The binder covers a largely helical surface of the sugar-specific transcriptional regulator TrmB from Halobacteria, where exposed nonpolar side chains lie among acidic and basic ones.

Target sequence, possibly a single domain of the protein: MDEETRAVLEEMPPSAKLVYKTLEYEGPLTQGELATESLLPSRTVRYALTTLTEEGVIEERLHIQDARKRLYSLSSEEHATADSDIAVDEPS

Starting binder, a 90-residue minibinder: SRRERILRKALPLFRLTVQEAVKTLDLDFLKFTQGVYIPPLLKYRDDMIRYAREAIKELRKKENEKNREVVKKMIKALKDFIEELKKMPQ

Predicted starting complex, target first:
Amino acid sequence: MDEETRAVLEEMPPSAKLVYKTLEYEGPLTQGELATESLLPSRTVRYALTTLTEEGVIEERLHIQDARKRLYSLSSEEHATADSDIAVDEPS
Amino acid sequence: SRRERILRKALPLFRLTVQEAVKTLDLDFLKFTQGVYIPPLLKYRDDMIRYAREAIKELRKKENEKNREVVKKMIKALKDFIEELKKMPQ
Repeated sequence: MDEETRAVLEEMPPSAKLVYKTLEYEGPLTQGELATESLLPSRTVRYALTTLTEEGVIEERLHIQDARKRLYSLSSEEHATADSDIAVDEPS
Repeated sequence: SRRERILRKALPLFRLTVQEAVKTLDLDFLKFTQGVYIPPLLKYRDDMIRYAREAIKELRKKENEKNREVVKKMIKALKDFIEELKKMPQ
């Protein structure tokens, strides 16, 4: 986790921090899988995902097999793959 | 079973979240994760106690004049967590 992401997470509710750590540990997950893996209630997970997505620290994609489901992942890893040519490990 | 597989994966996640709380000196996150994991991970209470003791050791290494108050509160929270786990029936 880079310093910019840590600073953003520091201001968030503990439930959002747990959801973020679950994604960091398990990789891409649906909302249902996040509730299962984090042991949080589904409503709590939905709120956390909204906050994390709005702050840009995670990304949302359509699930390959079920377009009504969303797959969530860390945006820094996804953006680092696509955007790493622009900035590499430099603090601003 | 499926539930056993889920809980087996949750135990390392508990350890990682405690380590993160210690790294960032985040008392609220520490207390939150304790509340999430006590009921479902009770089968693994010995492991959770061990991880809490690891966290206390790391907190003592990190203690300095600037963070003394939050470090003491986090150590107390971890000690209370350990005592709560010891009292719970299975």

Binder helix 1 runs past the target's Lys21, Thr22 and Tyr25 and reaches Thr36 and Leu39, while helix 2 covers Pro14, Ser15, Leu18, Leu39 and Leu40. All structures and binding effects described here, however plausible, are computed and not measured. Each design adds mutations to the best binder so far, called the parent.

## Design 1: D26E and F29E

Together, D26E and F29E appear to impair predicted binding severely. In the parent, the binder's loop residue Asp26 forms a salt bridge with target Lys17, and Phe29 in helix 2 rests against target Pro14, Lys17 and Leu18. The variant has no reliable docked structure, so its contacts are unknown. Replacing an aromatic ring with a carboxylate on a mostly nonpolar patch is a likely cost, but the longer acid at position 26 may also contribute. Both mutations are discarded.

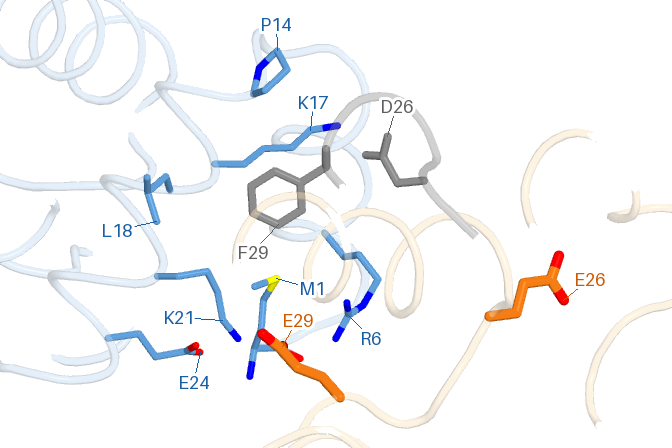
F29E and D26E, laid onto the parent's pose near target Pro14, Lys17 and Leu18, with old side chains gray, new ones orange and target residues blue. Here and below, any dashes link polar atoms that lie close in one sampled model; the description keeps to bonds found in a majority of the models.

## Design 2: I6L and A10Q

Versus the parent, the design with I6L and A10Q is predicted to bind about equally well. Both positions lie in binder helix 1. Ile6 contacts target Thr36, whereas Leu6 has no persistent partner. Gln10 keeps the contact that Ala10 makes with target Leu39 and adds hydrogen bonds to the backbone of Thr36 and Glu37. A loss and a gain may cancel here, although neither is tested alone. The parent is retained.

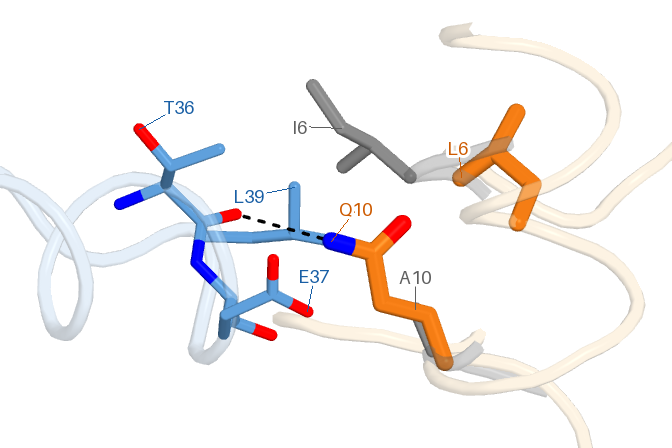
A10Q and I6L beside target Thr36, Glu37 and Leu39.

## Design 3: K23R and D26Y

The combination of K23R and D26Y is a large regression in predicted binding. The binder's Lys23, in helix 1, sits near the like charge of target Arg6, and arginine would preserve that repulsion. Tyrosine at position 26 removes the charge that pairs with target Lys17. Losing this salt bridge is a plausible cause, but no dependable pose emerges and the two effects cannot be separated. Neither mutation is kept.

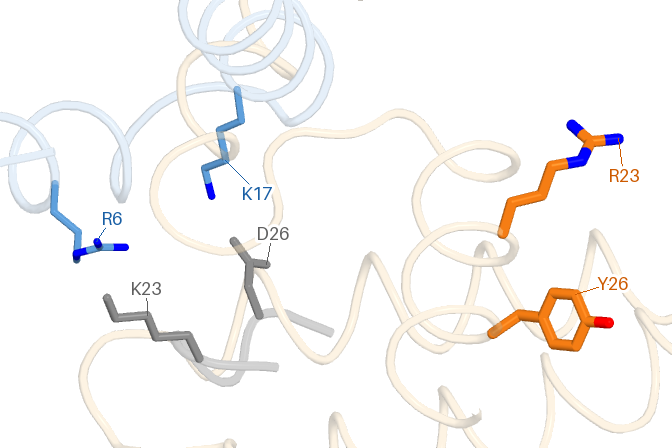
K23R and D26Y, laid onto the parent's pose, with target Arg6 and Lys17.

## Design 4: L7F

L7F appears to weaken binding in the model. Leu7 in binder helix 1 only grazes target Leu39, and the larger Phe7 makes no lasting contact with the target. So marginal a contact does not readily explain the decline, and the parent stands.

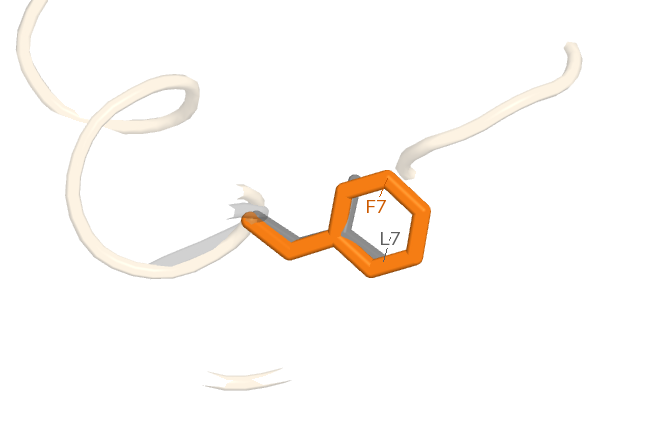
L7F, with the parent laid onto the new pose and no target residue near enough to be drawn.

## Design 5: K9R and K79E

Compared with the parent, the design carrying K9R and K79E is expected to bind better. In binder helix 1, Arg9 forms the same salt bridges as Lys9, with target Glu26 and Glu37. Its broad guanidinium group may span these carboxylates more effectively than a lysine amine. Position 79, in helix 4, has no regular target contact as either residue, but the charge reversal could act indirectly, so the gain belongs to the pair. Both mutations are carried forward.

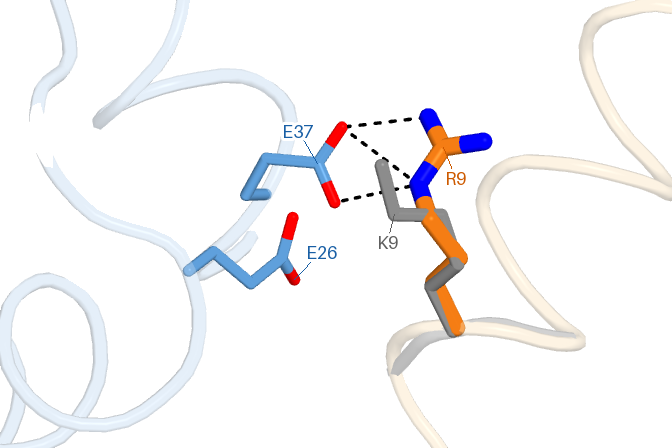
K9R with target Glu26 and Glu37.

## Design 6: F29I

F29I marks a steep drop in computed binding. The binder's Ile29 still meets target Pro14 and Lys17 but no longer reaches Leu18. In helix 1, Leu13 picks up Leu18, while Thr17 loses target Lys21 and Thr24 loses target Arg6. Nonpolar character alone seems insufficient at position 29, where the shorter, branched isoleucine probably cannot cover the same area as the ring. Phe29 stays.

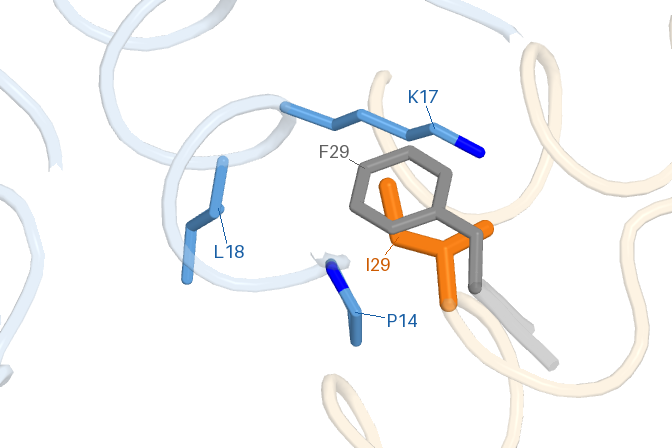
F29I against target Pro14, Lys17 and Leu18.

## Design 7: L7I and R9Q

L7I with R9Q appears to reduce predicted binding sharply. In binder helix 1, Ile7 gives up the faint contact with target Leu39. The neutral Gln9 merely brushes target Tyr25, Glu26 and Glu37, and the salt bridges of Arg9 are gone. Loss of the positive charge is the more obvious explanation, but position 7 is also sensitive, as design 4 shows, and may share responsibility. The pair is dropped.

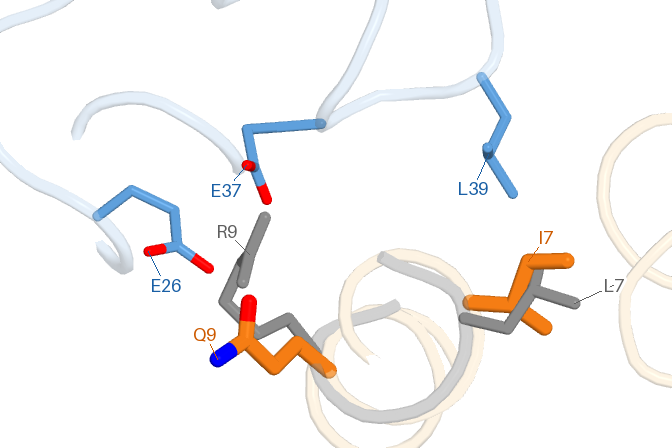
R9Q and L7I near target Glu26, Glu37 and Leu39.

## Design 8: L13F

Relative to the parent, L13F is predicted to bind less well. Leu13 in binder helix 1 lies against target Lys21, Thr22 and Tyr25, and Phe13 keeps these partners while adding Leu18. Its neighbors fare worse: Pro12 leaves target Tyr25, Thr17 leaves Lys21, and Glu20 loses its salt bridge with Arg6. The bulkier ring may hold the helix away from the surface, so that a local gain costs contacts on either side. Leu13 is retained.

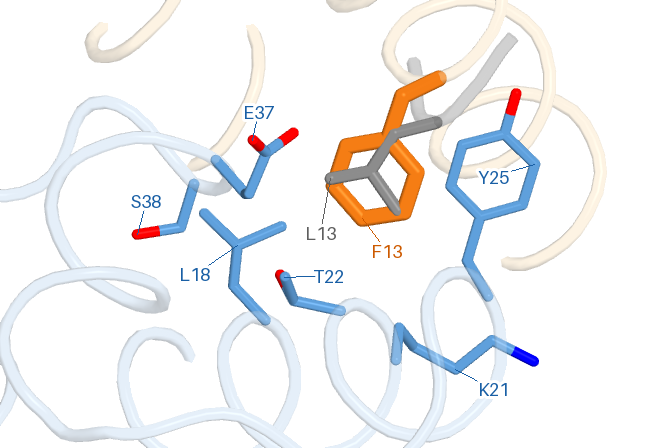
L13F among target Leu18, Lys21, Thr22 and Tyr25.

## Design 9: F32M and V36I

The pairing of F32M and V36I is a major setback for modelled binding. In binder helix 2, Phe32 covers target Pro14, Ser15, Leu18 and Leu40, and Met32 keeps all but Leu40. One turn along, Val36 contacts target Leu18, whereas Ile36 contacts Leu40 instead. Both replacements are nonpolar, which suggests that shape matters on this patch, although this design cannot apportion the loss. Neither is adopted.

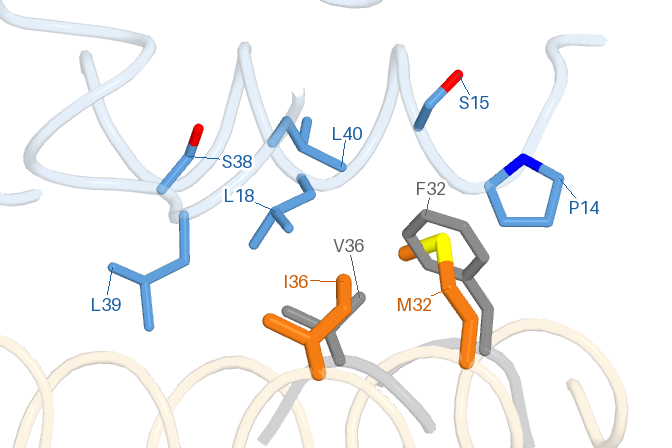
F32M and V36I near target Pro14, Ser15, Leu18 and Leu40.

## Design 10: F32M

F32M alone appears to damage predicted binding heavily. The binder's Met32 touches target Pro14 and Leu18 but loses Ser15 and Leu40, and a new contact between binder Leu13 and target Leu18 does not compensate. A flexible thioether chain presumably fills this site less well than a flat, rigid ring. F32M is therefore enough to produce a large loss like that of design 9, leaving the effect of V36I unresolved. The parent is unchanged.

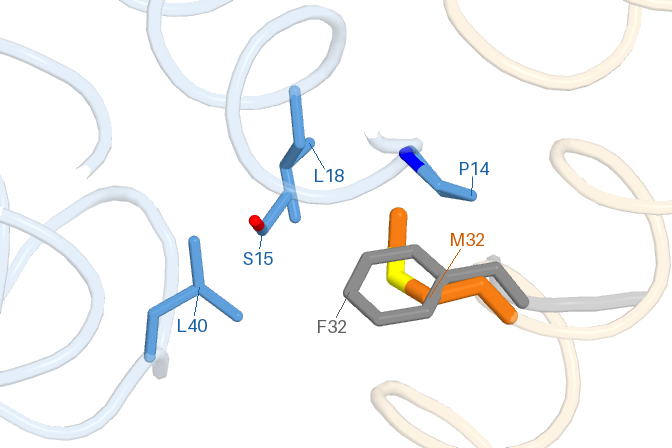
F32M with target Pro14, Ser15, Leu18 and Leu40.

## Design 11: I6N

Against the parent, I6N is expected to bind more weakly. Ile6, early in binder helix 1, packs against target Thr36, which Asn6 scarcely reaches. Leucine also gives up this contact in design 2, without a net loss, but it remains nonpolar and is accompanied by A10Q. The polarity of asparagine, or its weaker tendency to form helices, may thus add to the cost. Ile6 is kept.

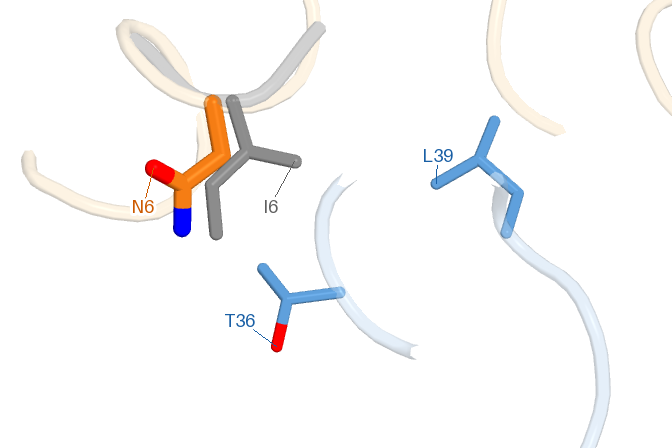
I6N beside target Thr36 and Leu39.

## Design 12: T17A

T17A is an improvement on the parent in predicted binding. Thr17 in binder helix 1 contacts target Lys21, while Ala17 only skims Leu18. The gains come elsewhere along the helix, where Leu13 adds target Leu18 and Ser38, and Ala10 settles against Leu39. Alanine is smaller than threonine and better suited to a helix, so it may let this segment seat more closely. T17A joins the parent.

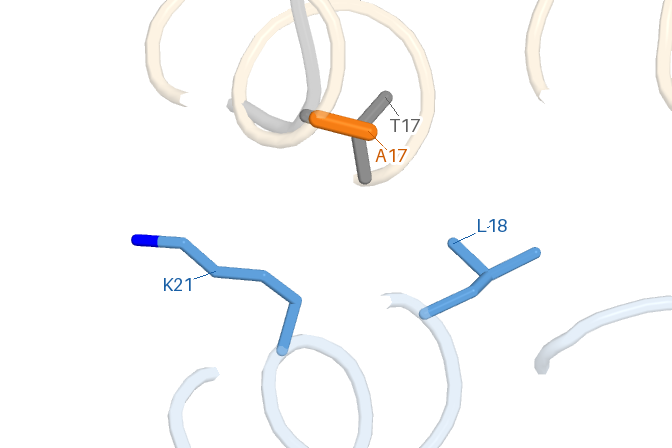
T17A near target Leu18 and Lys21.

## Design 13: F32Y

F32Y appears to have little effect on computed binding. The binder's Tyr32 holds on to target Pro14, Ser15 and Leu40, though not Leu18, and its hydroxyl forms no evident hydrogen bond with the target. Set beside methionine, this result suggests that the aromatic ring is what the site requires. With no clear gain, Phe32 remains.

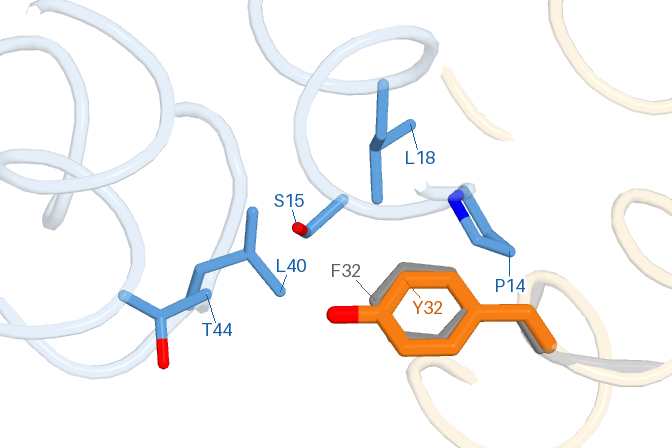
F32Y with target Pro14, Ser15, Leu18, Leu40 and Thr44.

## Design 14: F29I

Versus the parent, which now includes Ala17, F29I is predicted to bind far worse. Ile29 again keeps target Pro14 and Lys17 and loses Leu18. This time the binder's Phe32 and Val36 also come off Leu18, and Leu7 loses target Leu39. The secondary losses differ from those in design 6, so the shared feature, poorer coverage by residue 29 itself, is the likelier cause. The mutation is rejected.

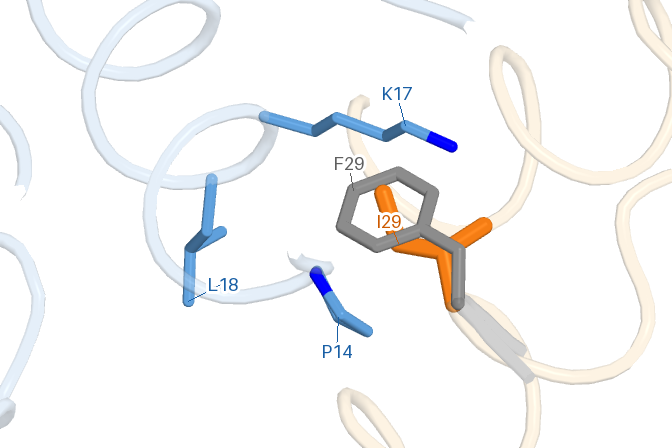
F29I in the Ala17 background, beside target Pro14, Lys17 and Leu18.

## Design 15: P12V

P12V represents a gain in modelled binding. Proline and valine at this position in binder helix 1 both lie against target Tyr25, and the only other change is that Leu7 loses its contact with target Leu39. The contacts therefore do not explain the improvement. Valine restores a backbone amide hydrogen that proline lacks, which may regularize the helix while still offering the tyrosine ring a nonpolar partner. P12V is carried forward.

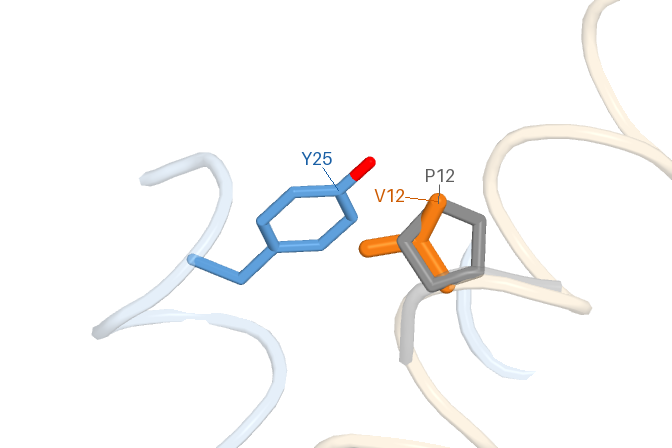
P12V against target Tyr25.

## Design 16: E20Q

E20Q appears to leave predicted binding essentially unchanged. Glu20 in binder helix 1 forms salt bridges with target Arg6 and Lys21 and packs against Met1 and Lys21. Gln20 engages only Lys21, through packing and a hydrogen bond, and binder Lys23 stops packing against Arg6. These salt bridges seem to add little net benefit, perhaps because they are exposed to water and a neutral hydrogen bond can substitute. Glu20 is retained.

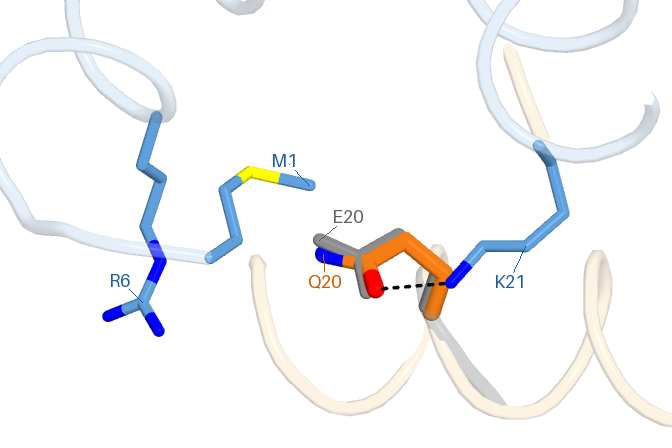
E20Q with target Met1, Arg6 and Lys21.

## Design 17: F32Y

Compared with the parent, now carrying Val12, F32Y is expected to bind about as well. As in design 13, the binder's Tyr32 covers target Pro14, Ser15 and Leu40 and gives up Leu18. The agreement between backgrounds supports the inference that either aromatic residue suits this site. The mutation is not adopted.

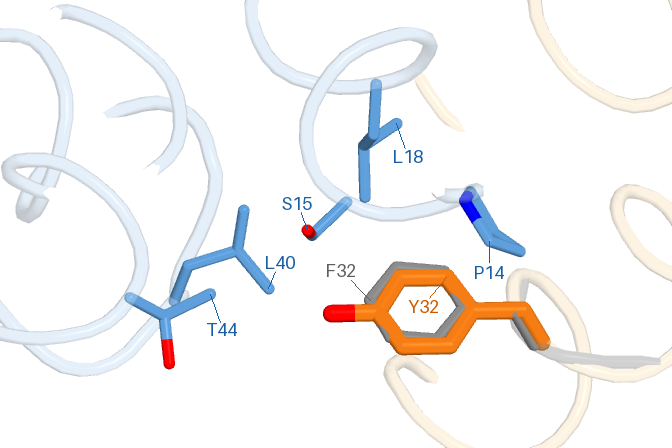
F32Y in the Val12 background, near target Pro14, Ser15, Leu18, Leu40 and Thr44.

## The resulting binder and the target's preferences

The best binder overall is design 15, which carries K9R, P12V, T17A and K79E. It is predicted to bind far better than the starting design, and its interface is modelled with confidence.

Final sequence: SRRERILRRALVLFRLAVQEAVKTLDLDFLKFTQGVYIPPLLKYRDDMIRYAREAIKELRKKENEKNREVVKKMIKALEDFIEELKKMPQ

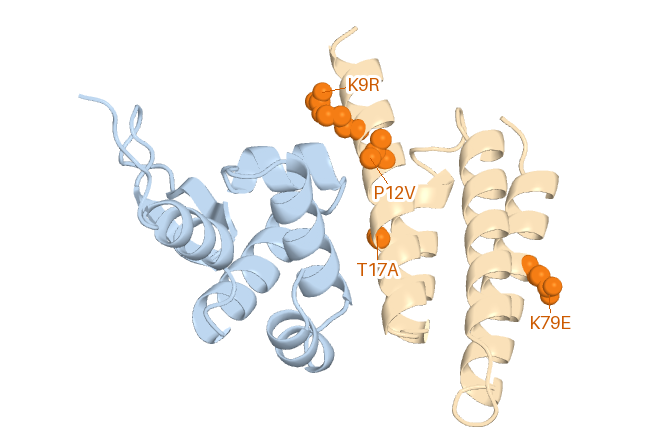
The final complex, with the target pale blue, the binder pale orange and the side chains that differ from the start shown as orange spheres.

The predictions favor aromatic rings in binder helix 2 over the target patch formed by Pro14, Leu18 and Leu40: phenylalanine at position 29, and phenylalanine or tyrosine at 32. Binder Val36, Tyr37 and Pro40 extend this coverage across target Leu18, Leu39 and Leu40, with Tyr37 also hydrogen-bonding to the backbone of Ser38, although their individual contributions are untested.

Along helix 1, the predictions favor modestly sized nonpolar residues: isoleucine at 6 against target Thr36, leucine at 7, valine at 12 against Tyr25, leucine at 13 and alanine at 17. They also point to a positive residue at 9, arginine in the best design, facing target Glu26 and Glu37, and to retaining Asp26 opposite target Lys17, though both positions change only in paired mutations. Position 20 accepts either glutamate or glutamine. The changes to avoid, on this computed evidence, are replacing the ring at 29 or 32 with a nonaromatic chain, introducing phenylalanine at 7 or 13, and placing asparagine at 6.